Engineer: The target is an XRE family transcriptional regulator from unclassified Caudoviricetes.

Target sequence: MTKKHNIKIELEEMMWKRRIKSVNQLSKMTGLARTTITRILKGEAEQISFETLEKLCDVLQCDVADLIVRRKDEVS

Starting minibinder: DDEEFEKELERIRRERQEAKEEFKELIKSGKLTENEIEILALLLSLAGSELKKIDREIASGKKDSARIKRRLKLLKQIIDTLKKFIEDAES

Predicted structure:
Amino acid sequence: MTKKHNIKIELEEMMWKRRIKSVNQLSKMTGLARTTITRILKGEAEQISFETLEKLCDVLQCDVADLIVRRKDEVS
Amino acid sequence: DDEEFEKELERIRRERQEAKEEFKELIKSGKLTENEIEILALLLSLAGSELKKIDREIASGKKDSARIKRRLKLLKQIIDTLKKFIEDAES
């Protein structure tokens, strides 16, 4: 399958804040493919494009720093 | 108006280059986790690719001021996020 990614995108939390309850709803609002959104939600996104970030930030009314966050330290 | 765009672009280019140099120093010093390296590399790549696209749009003589302003806003956020990660890693 796809390899595990270290980048965490806080998409689910931002969707909750905007009362966006489904991938389909977000897809229609952003114009992004459902598979793109699903991969981000599952933590399987290997990369994220500038266009994807722009659309997400615009629709969710958030900053890049709200979406791209450091993974929590699990080792200590 | 156009002069303001060029000044903002130049500032963003300079700040991205400075962040890239700092990123290289942090790698050399071993202060970054793999997660931090991946995030910083992603942010540097996103900013660099978008700056090249904007440069080409300007060179073609077809400027859409509203689109470029929106892209500059996100570019600034990417650069600010880069700086925050670098600052956190240095502490």

Analyst: All structures and binding effects here are a model's predictions, presumably reasonable but not measured.

Engineer: What does N35D/L43V/E50I do to the starting binder, our initial reference?

Analyst: Predicted binding is much weaker. In the reference, binder Asn35 hydrogen-bonds to the backbone of target Asn6 and Arg71, Leu43 grazes target Val64 and Ile68, and Glu50 rests against target Phe50. Aspartate lacks asparagine's hydrogen-bond donor, which could matter, but the variant has no reliable placement, and no single mutation can be blamed.

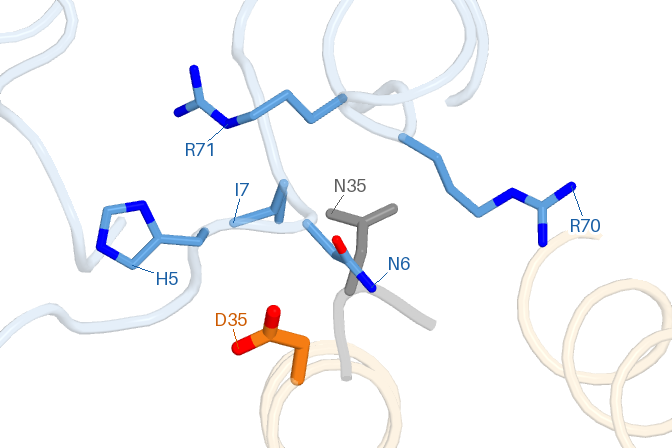
N35D near target Asn6 and Arg71, with the old side chain gray, the new one orange and target residues blue. The close-ups each come from a single predicted structure, whose polar contacts are dashed; the text goes by what most predictions agree on, which may be fewer bonds.

Engineer: What about R71D/Q77F, in the binder's third helix?

Analyst: It is a far poorer predicted binder, with no dependable pose. Binder Arg71 originally lies against target Phe50, while Gln77 hydrogen-bonds to target Asp63 and the backbone of Val64. Phenylalanine cannot make those bonds, and aspartate is short for covering an aromatic ring, so either mutation may contribute.

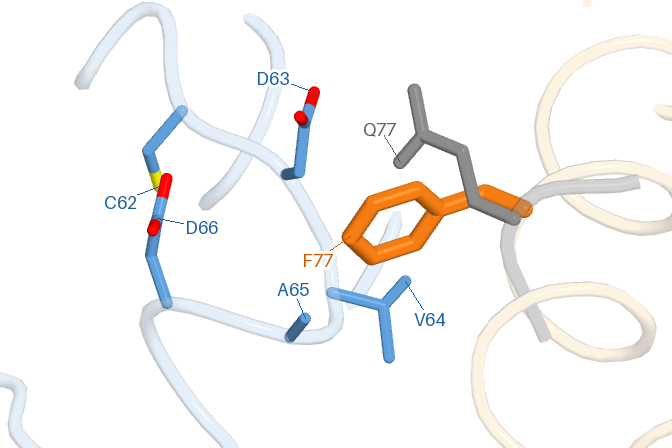
Q77F laid onto the earlier design's pose, beside target Asp63 and Val64.

Engineer: And D88E alone, near the end of that helix?

Analyst: Predicted binding is much stronger, and this becomes the reference. Binder Asp88 hardly reaches target Arg70, whereas Glu88 forms a salt bridge with it. The extra methylene presumably brings the same negative charge within range. Elsewhere, binder Asn35 gains a hydrogen bond to the backbone of target Ile7, and binder Glu36 gains contact with that isoleucine as Leu42 loses it.

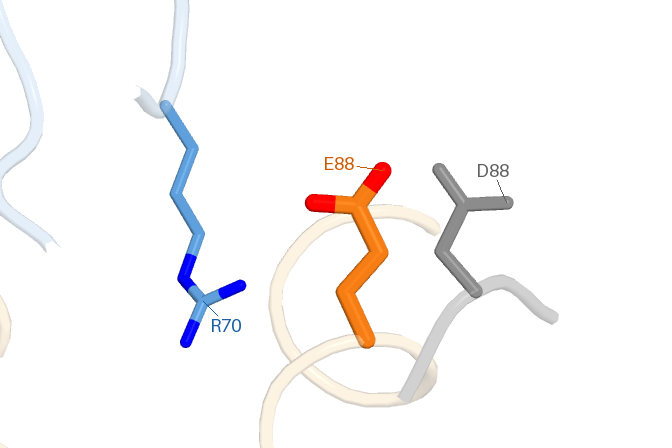
D88E beside target Arg70.

Engineer: How does L42I/E50M/T81F compare?

Analyst: It is computed to be strongly unfavorable. In the reference, binder Leu42 contacts target Glu46 and Ile48, Glu50 meets target Phe50, and Thr81 sits against target Val64. A bulky ring at 81 might crowd that surface, but the new complex is too uncertain to tell.

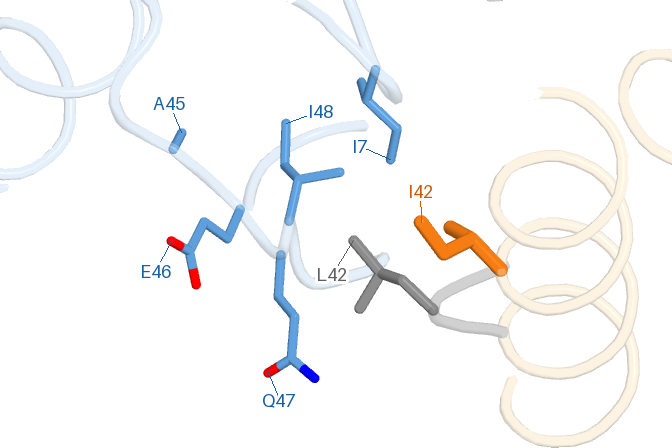
L42I near target Glu46, Gln47 and Ile48.

Engineer: What happens with N35F/E36H/I78V?

Analyst: It is predicted to weaken binding. Binder Phe35 lies against target Asn6, Ile7 and Arg70 but gives up the hydrogen bond to the Ile7 backbone. His36 keeps no steady contact, where Glu36 has a salt bridge to target Arg70. The smaller Val78 touches target Val64 instead of Phe50 and Leu53. Binder Glu38 gains hydrogen bonds to target Asn6, apparently too little compensation.

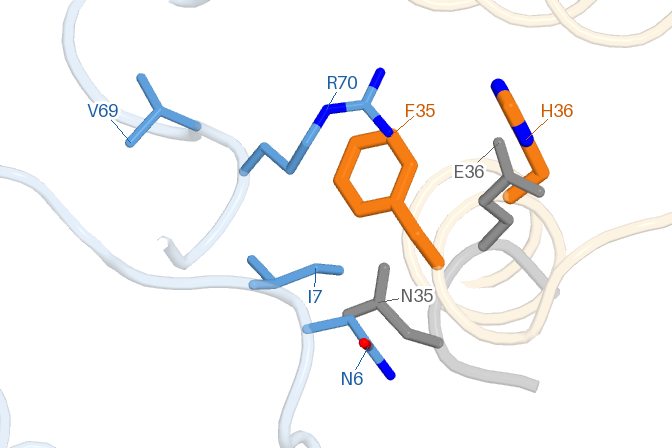
N35F/E36H near target Asn6, Ile7 and Arg70, with the old binder laid onto the new pose.

Engineer: How does E38Y/A89V fare?

Analyst: The variant is a poorer predicted binder. Tyr38 removes the binder's negative charge near target Glu46, hydrogen-bonds to that residue's backbone and also contacts target Ala45. Val89, like the alanine, only skims target Arg70. Binder Leu42 loses contact with Glu46, but the local changes look helpful, so the contacts do not readily explain the decline.

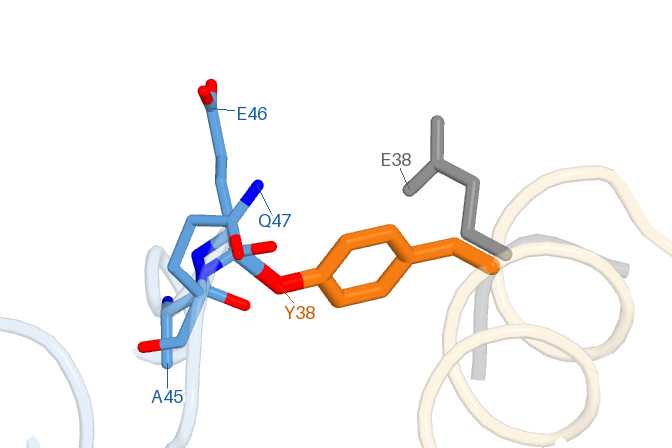
E38Y beside target Ala45 and Glu46.

Engineer: The next round is E50Y/L74M/Q77E. What is the prediction?

Analyst: Much weaker predicted binding, without a trustworthy arrangement of the two chains. In the reference, binder Glu50 and Leu74 both touch target Phe50, with Leu74 also reaching target Glu54 and Val64. Q77E would put an acid beside target Asp63, so repulsion is plausible. Both replacements of Gln77 accompany large losses, though neither is made alone.

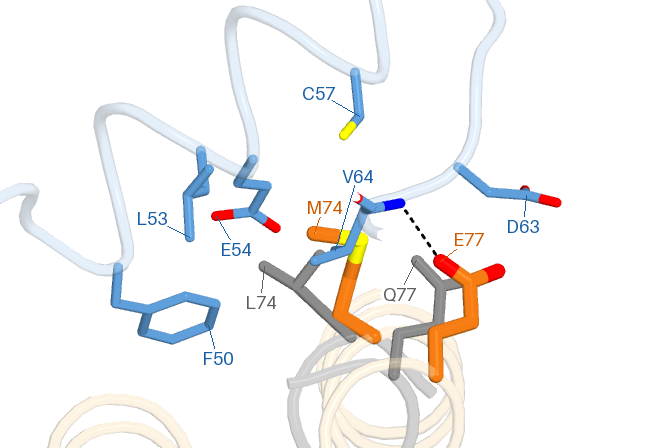
L74M/Q77E near target Phe50, Glu54, Asp63 and Val64.

Engineer: And I39L/E88Y?

Analyst: That pair is predicted to weaken binding greatly. Binder Leu39 contacts target Ile7 just as the isoleucine does. Tyr88 still lies against target Arg70, but the salt bridge is gone. Given the effect of D88E alone, losing that charge pair is the likelier cause.

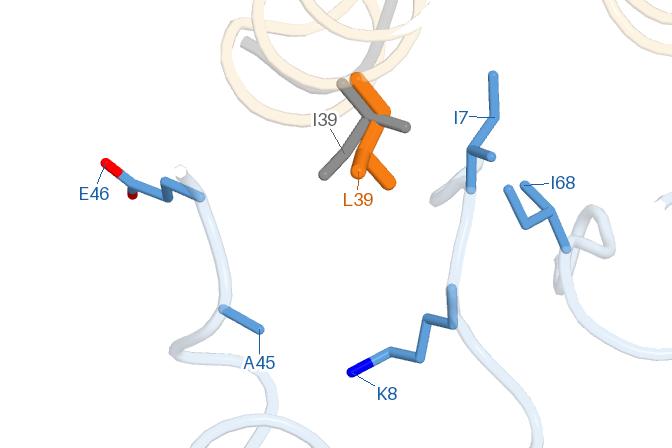
I39L near target Ile7, Glu46 and Ile68.

Engineer: What does E38T/R71Y do?

Analyst: It is computed to be unfavorable. Binder Thr38 touches target Glu46 without the former like-charge pairing. At binder position 71, arginine lies against target Phe50, whereas tyrosine contacts target Glu54 instead. Less cover for Phe50 may outweigh any electrostatic relief.

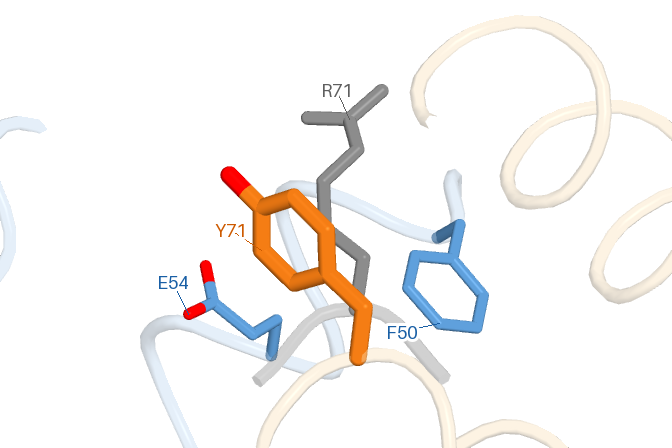
R71Y beside target Phe50 and Glu54.

Engineer: What about L42E/L43Y, in the second helix?

Analyst: Predicted binding is about the same, so the D88E design remains the reference. Binder Glu42 gives up leucine's packing against target Glu46 and Ile48, while the larger Tyr43 makes fuller contact with target Ile68. Binder Thr33 also gains a hydrogen bond to the backbone of target His5. The gains and losses may cancel.

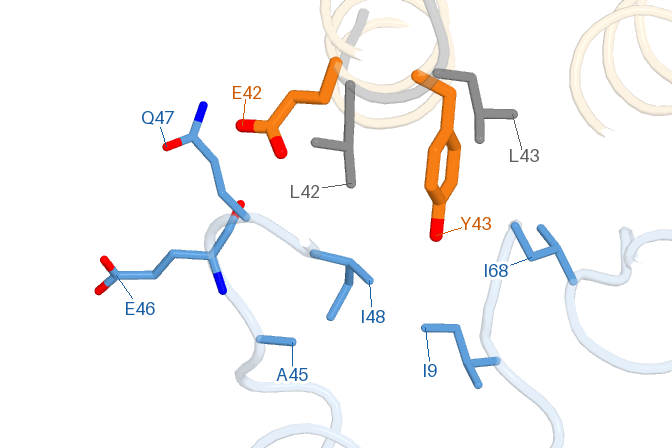
L42E/L43Y near target Glu46, Ile48 and Ile68.

Engineer: L40F/L75W turns two leucines into aromatics. What follows?

Analyst: Weaker predicted binding. Binder Phe40 still meets target Ile7, and Trp75 still meets target Phe50. The larger rings find no new partners, and the contacts leave the loss unexplained.

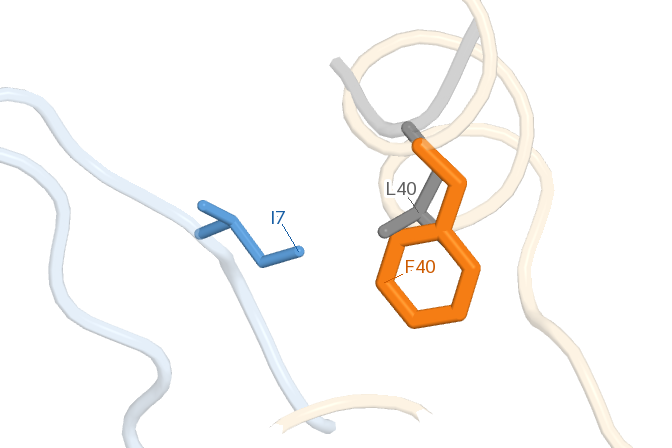
L40F beside target Ile7.

Engineer: How about I39H/D64E?

Analyst: This is a better predicted binder, and both mutations join D88E in the reference. Binder His39 keeps isoleucine's contact with target Ile7 and adds a hydrogen bond to its backbone. Ile7 lies in a strand, where exposed backbone groups can take a polar partner. Binder position 64, in a loop, has no steady target contact before or after, so His39 is the likelier contributor.

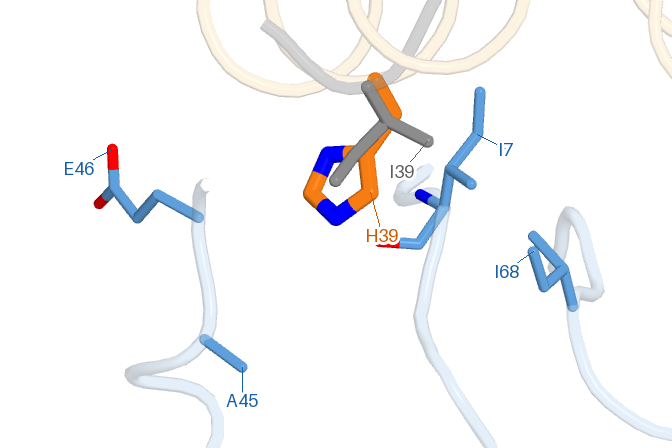
I39H near target Ile7, Ala45 and Ile68.

Engineer: And E38K/H39N on that background?

Analyst: It is computed to be roughly neutral and is not kept. Binder Asn39 preserves both the packing and the backbone hydrogen bond at target Ile7, suggesting that either polar side chain can serve. Lys38 removes the like charge near target Glu46 but scarcely reaches it, and binder Leu42 shifts from target Ile48 to Gln47.

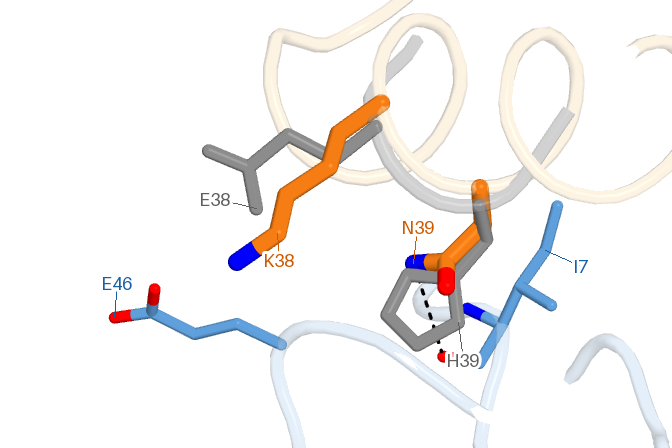
E38K/H39N beside target Ile7 and Glu46.

Engineer: What is the outcome for R71M/F85L?

Analyst: A far poorer predicted binder, whose position on the target is unresolved. In the reference, binder Arg71 covers target Phe50, and Phe85 spans target Ile7, Ile68, Val69 and Arg70. The mutations may loosen two separate patches at once, but their shares cannot be separated.

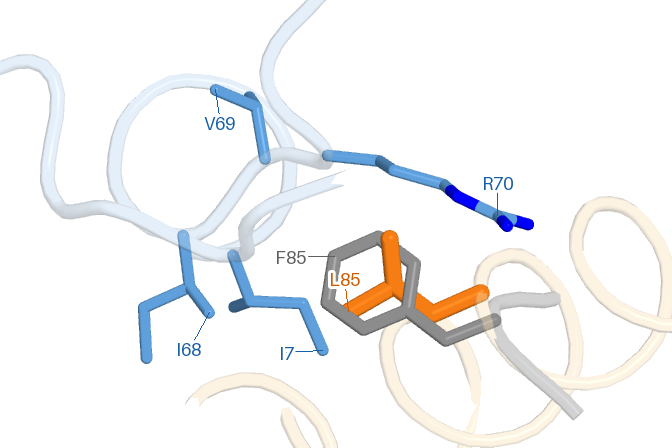
F85L near target Ile7, Ile68, Val69 and Arg70.

Engineer: What does T33S/N35S/L42M give?

Analyst: It is predicted to strengthen binding, and all three mutations enter the reference. Where binder Thr33 only brushes target His5, Ser33 hydrogen-bonds to the His5 backbone and to Asn6, and touches Lys4. Binder Ser35 retains the bond to the target's Ile7 backbone and adds one to Asn6. Met42 extends leucine's contact with target Ile48 to Gln47. Small hydroxyl side chains may fit closely against the target's N-terminal strand, though no mutation is isolated here.

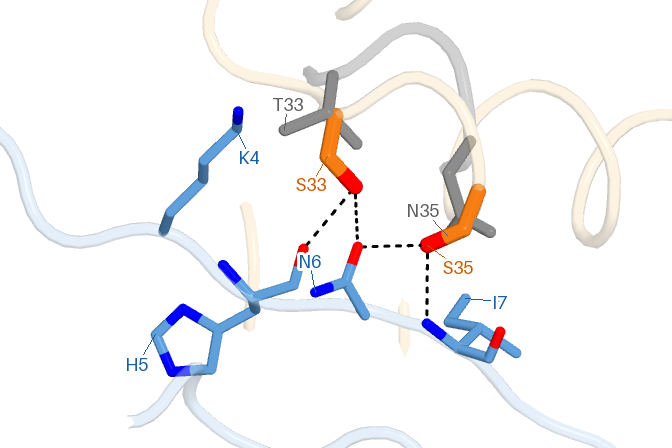
T33S/N35S beside target Lys4, His5, Asn6 and Ile7.

Engineer: How does E38K/S45N do?

Analyst: Predicted binding is essentially unchanged, and the reference stays. Binder Glu38 only grazes target Ala45 and Glu46, whereas Lys38 contacts Glu46 and hydrogen-bonds to the backbone of target Gly43 and Ala45. Asn45, like the binder's serine, hardly meets target Gln47. The new bonds may only repay the cost of ordering a flexible lysine and displacing water.

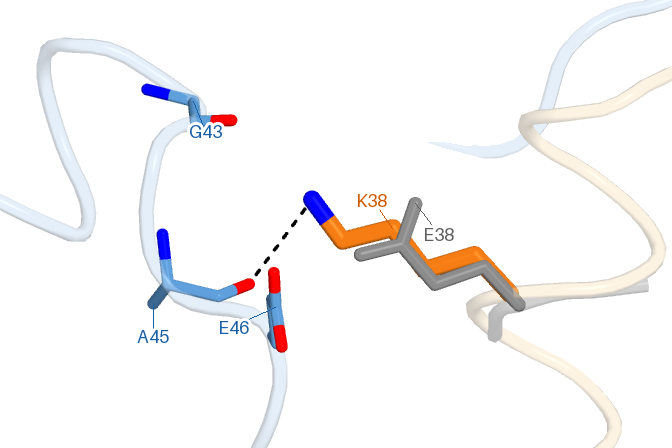
E38K near target Gly43, Ala45 and Glu46.

Engineer: What about Q17A/E21K/F23Y, in the first helix?

Analyst: It is computed to be highly unfavorable. None of these positions has steady target contact before or after. Yet binder Arg67 loses its salt bridge to target Glu54, and Glu36 loses contact with target Asn6. The first helix may help position the other two, but that is an inference.

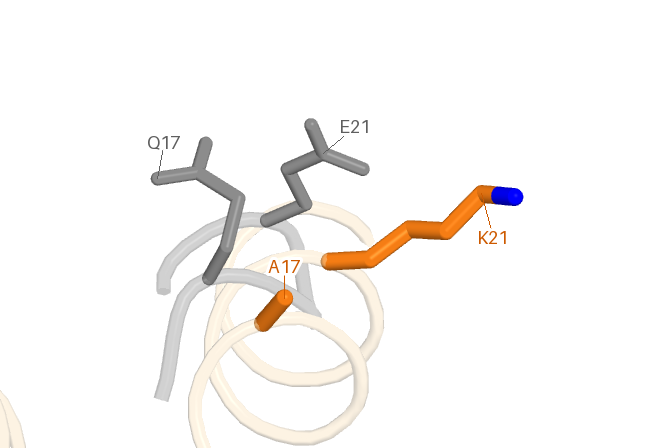
Q17A/E21K, with no target residue close enough to draw.

Engineer: And K24D/E38K/S45N?

Analyst: It is about as good a predicted binder as the reference, which stays. Binder position 24 has no steady target contact with either charge, and position 45 remains marginal at target Gln47. Lys38 again bonds to the backbone of target Gly43 and Ala45 without an overall gain.

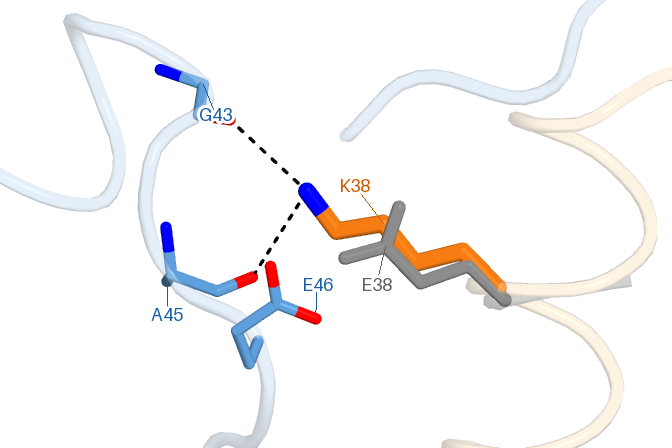
E38K beside target Gly43, Ala45 and Glu46.

Engineer: What happens with S33Y/R67N/F85L?

Analyst: Predicted binding is weaker. Binder Tyr33 touches target Asn6 but loses serine's hydrogen bonds, and Asn67 loses the salt bridge to target Glu54. Leu85 gives up target Ile68, although its backbone gains a hydrogen bond to target Arg70. Binder Ser35 and His39 also release the target's Ile7 backbone. These losses probably outweigh the gains, which include a bond from binder Thr81 to the backbone of target Ala65.

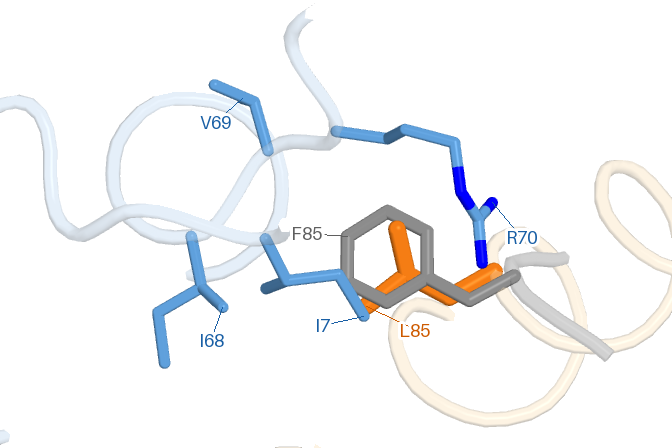
F85L beside target Ile7, Ile68, Val69 and Arg70.

Engineer: Which design is best overall?

Analyst: The one carrying T33S/N35S/I39H/L42M/D64E/D88E, a far better predicted binder than the start, with a confidently modelled interface.

Final sequence: DDEEFEKELERIRRERQEAKEEFKELIKSGKLSESEIEHLAMLLSLAGSELKKIDREIASGKKESARIKRRLKLLKQIIDTLKKFIEEAES

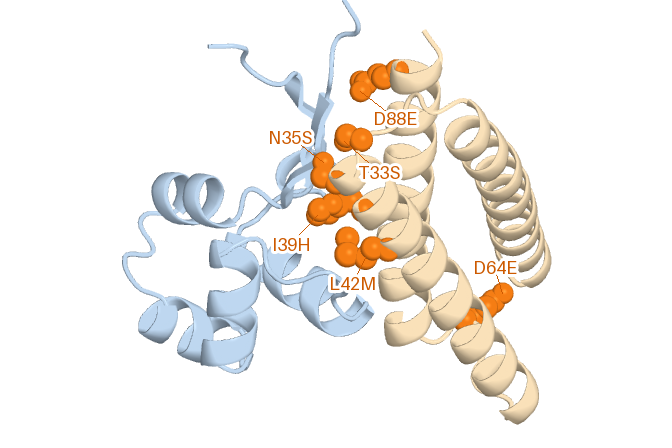
The whole final complex, with the target pale blue, the binder pale orange and side chains that differ from the start as orange spheres.

Engineer: What does this target want from a binder?

Analyst: The predictions most clearly favor an acid long enough to reach target Arg70: glutamate at binder position 88, alongside Glu36. Along the target's Lys4 to Ile7 stretch, they favor compact hydrogen-bonding side chains, with serine at binder positions 33 and 35 and histidine or asparagine at 39.

They also favor keeping the nonpolar surfaces covered. Binder Leu46, Leu74 and Ile78, with Glu50 and Arg71, surround target Phe50. Leu40 and Phe85 cover target Ile7, and Met42 meets target Ile48. Polar support comes from binder Gln77 at target Asp63 and Val64, and binder Arg67 at target Glu54.

The predictions argue against trading those polar partners for aromatics, enlarging Leu40 and Leu75 together, or assuming that the first helix is free to change. Extra contacts from binder position 38 bring no evident gain. Apart from D88E, these preferences rest on combined mutations, so they are less certain for any single position.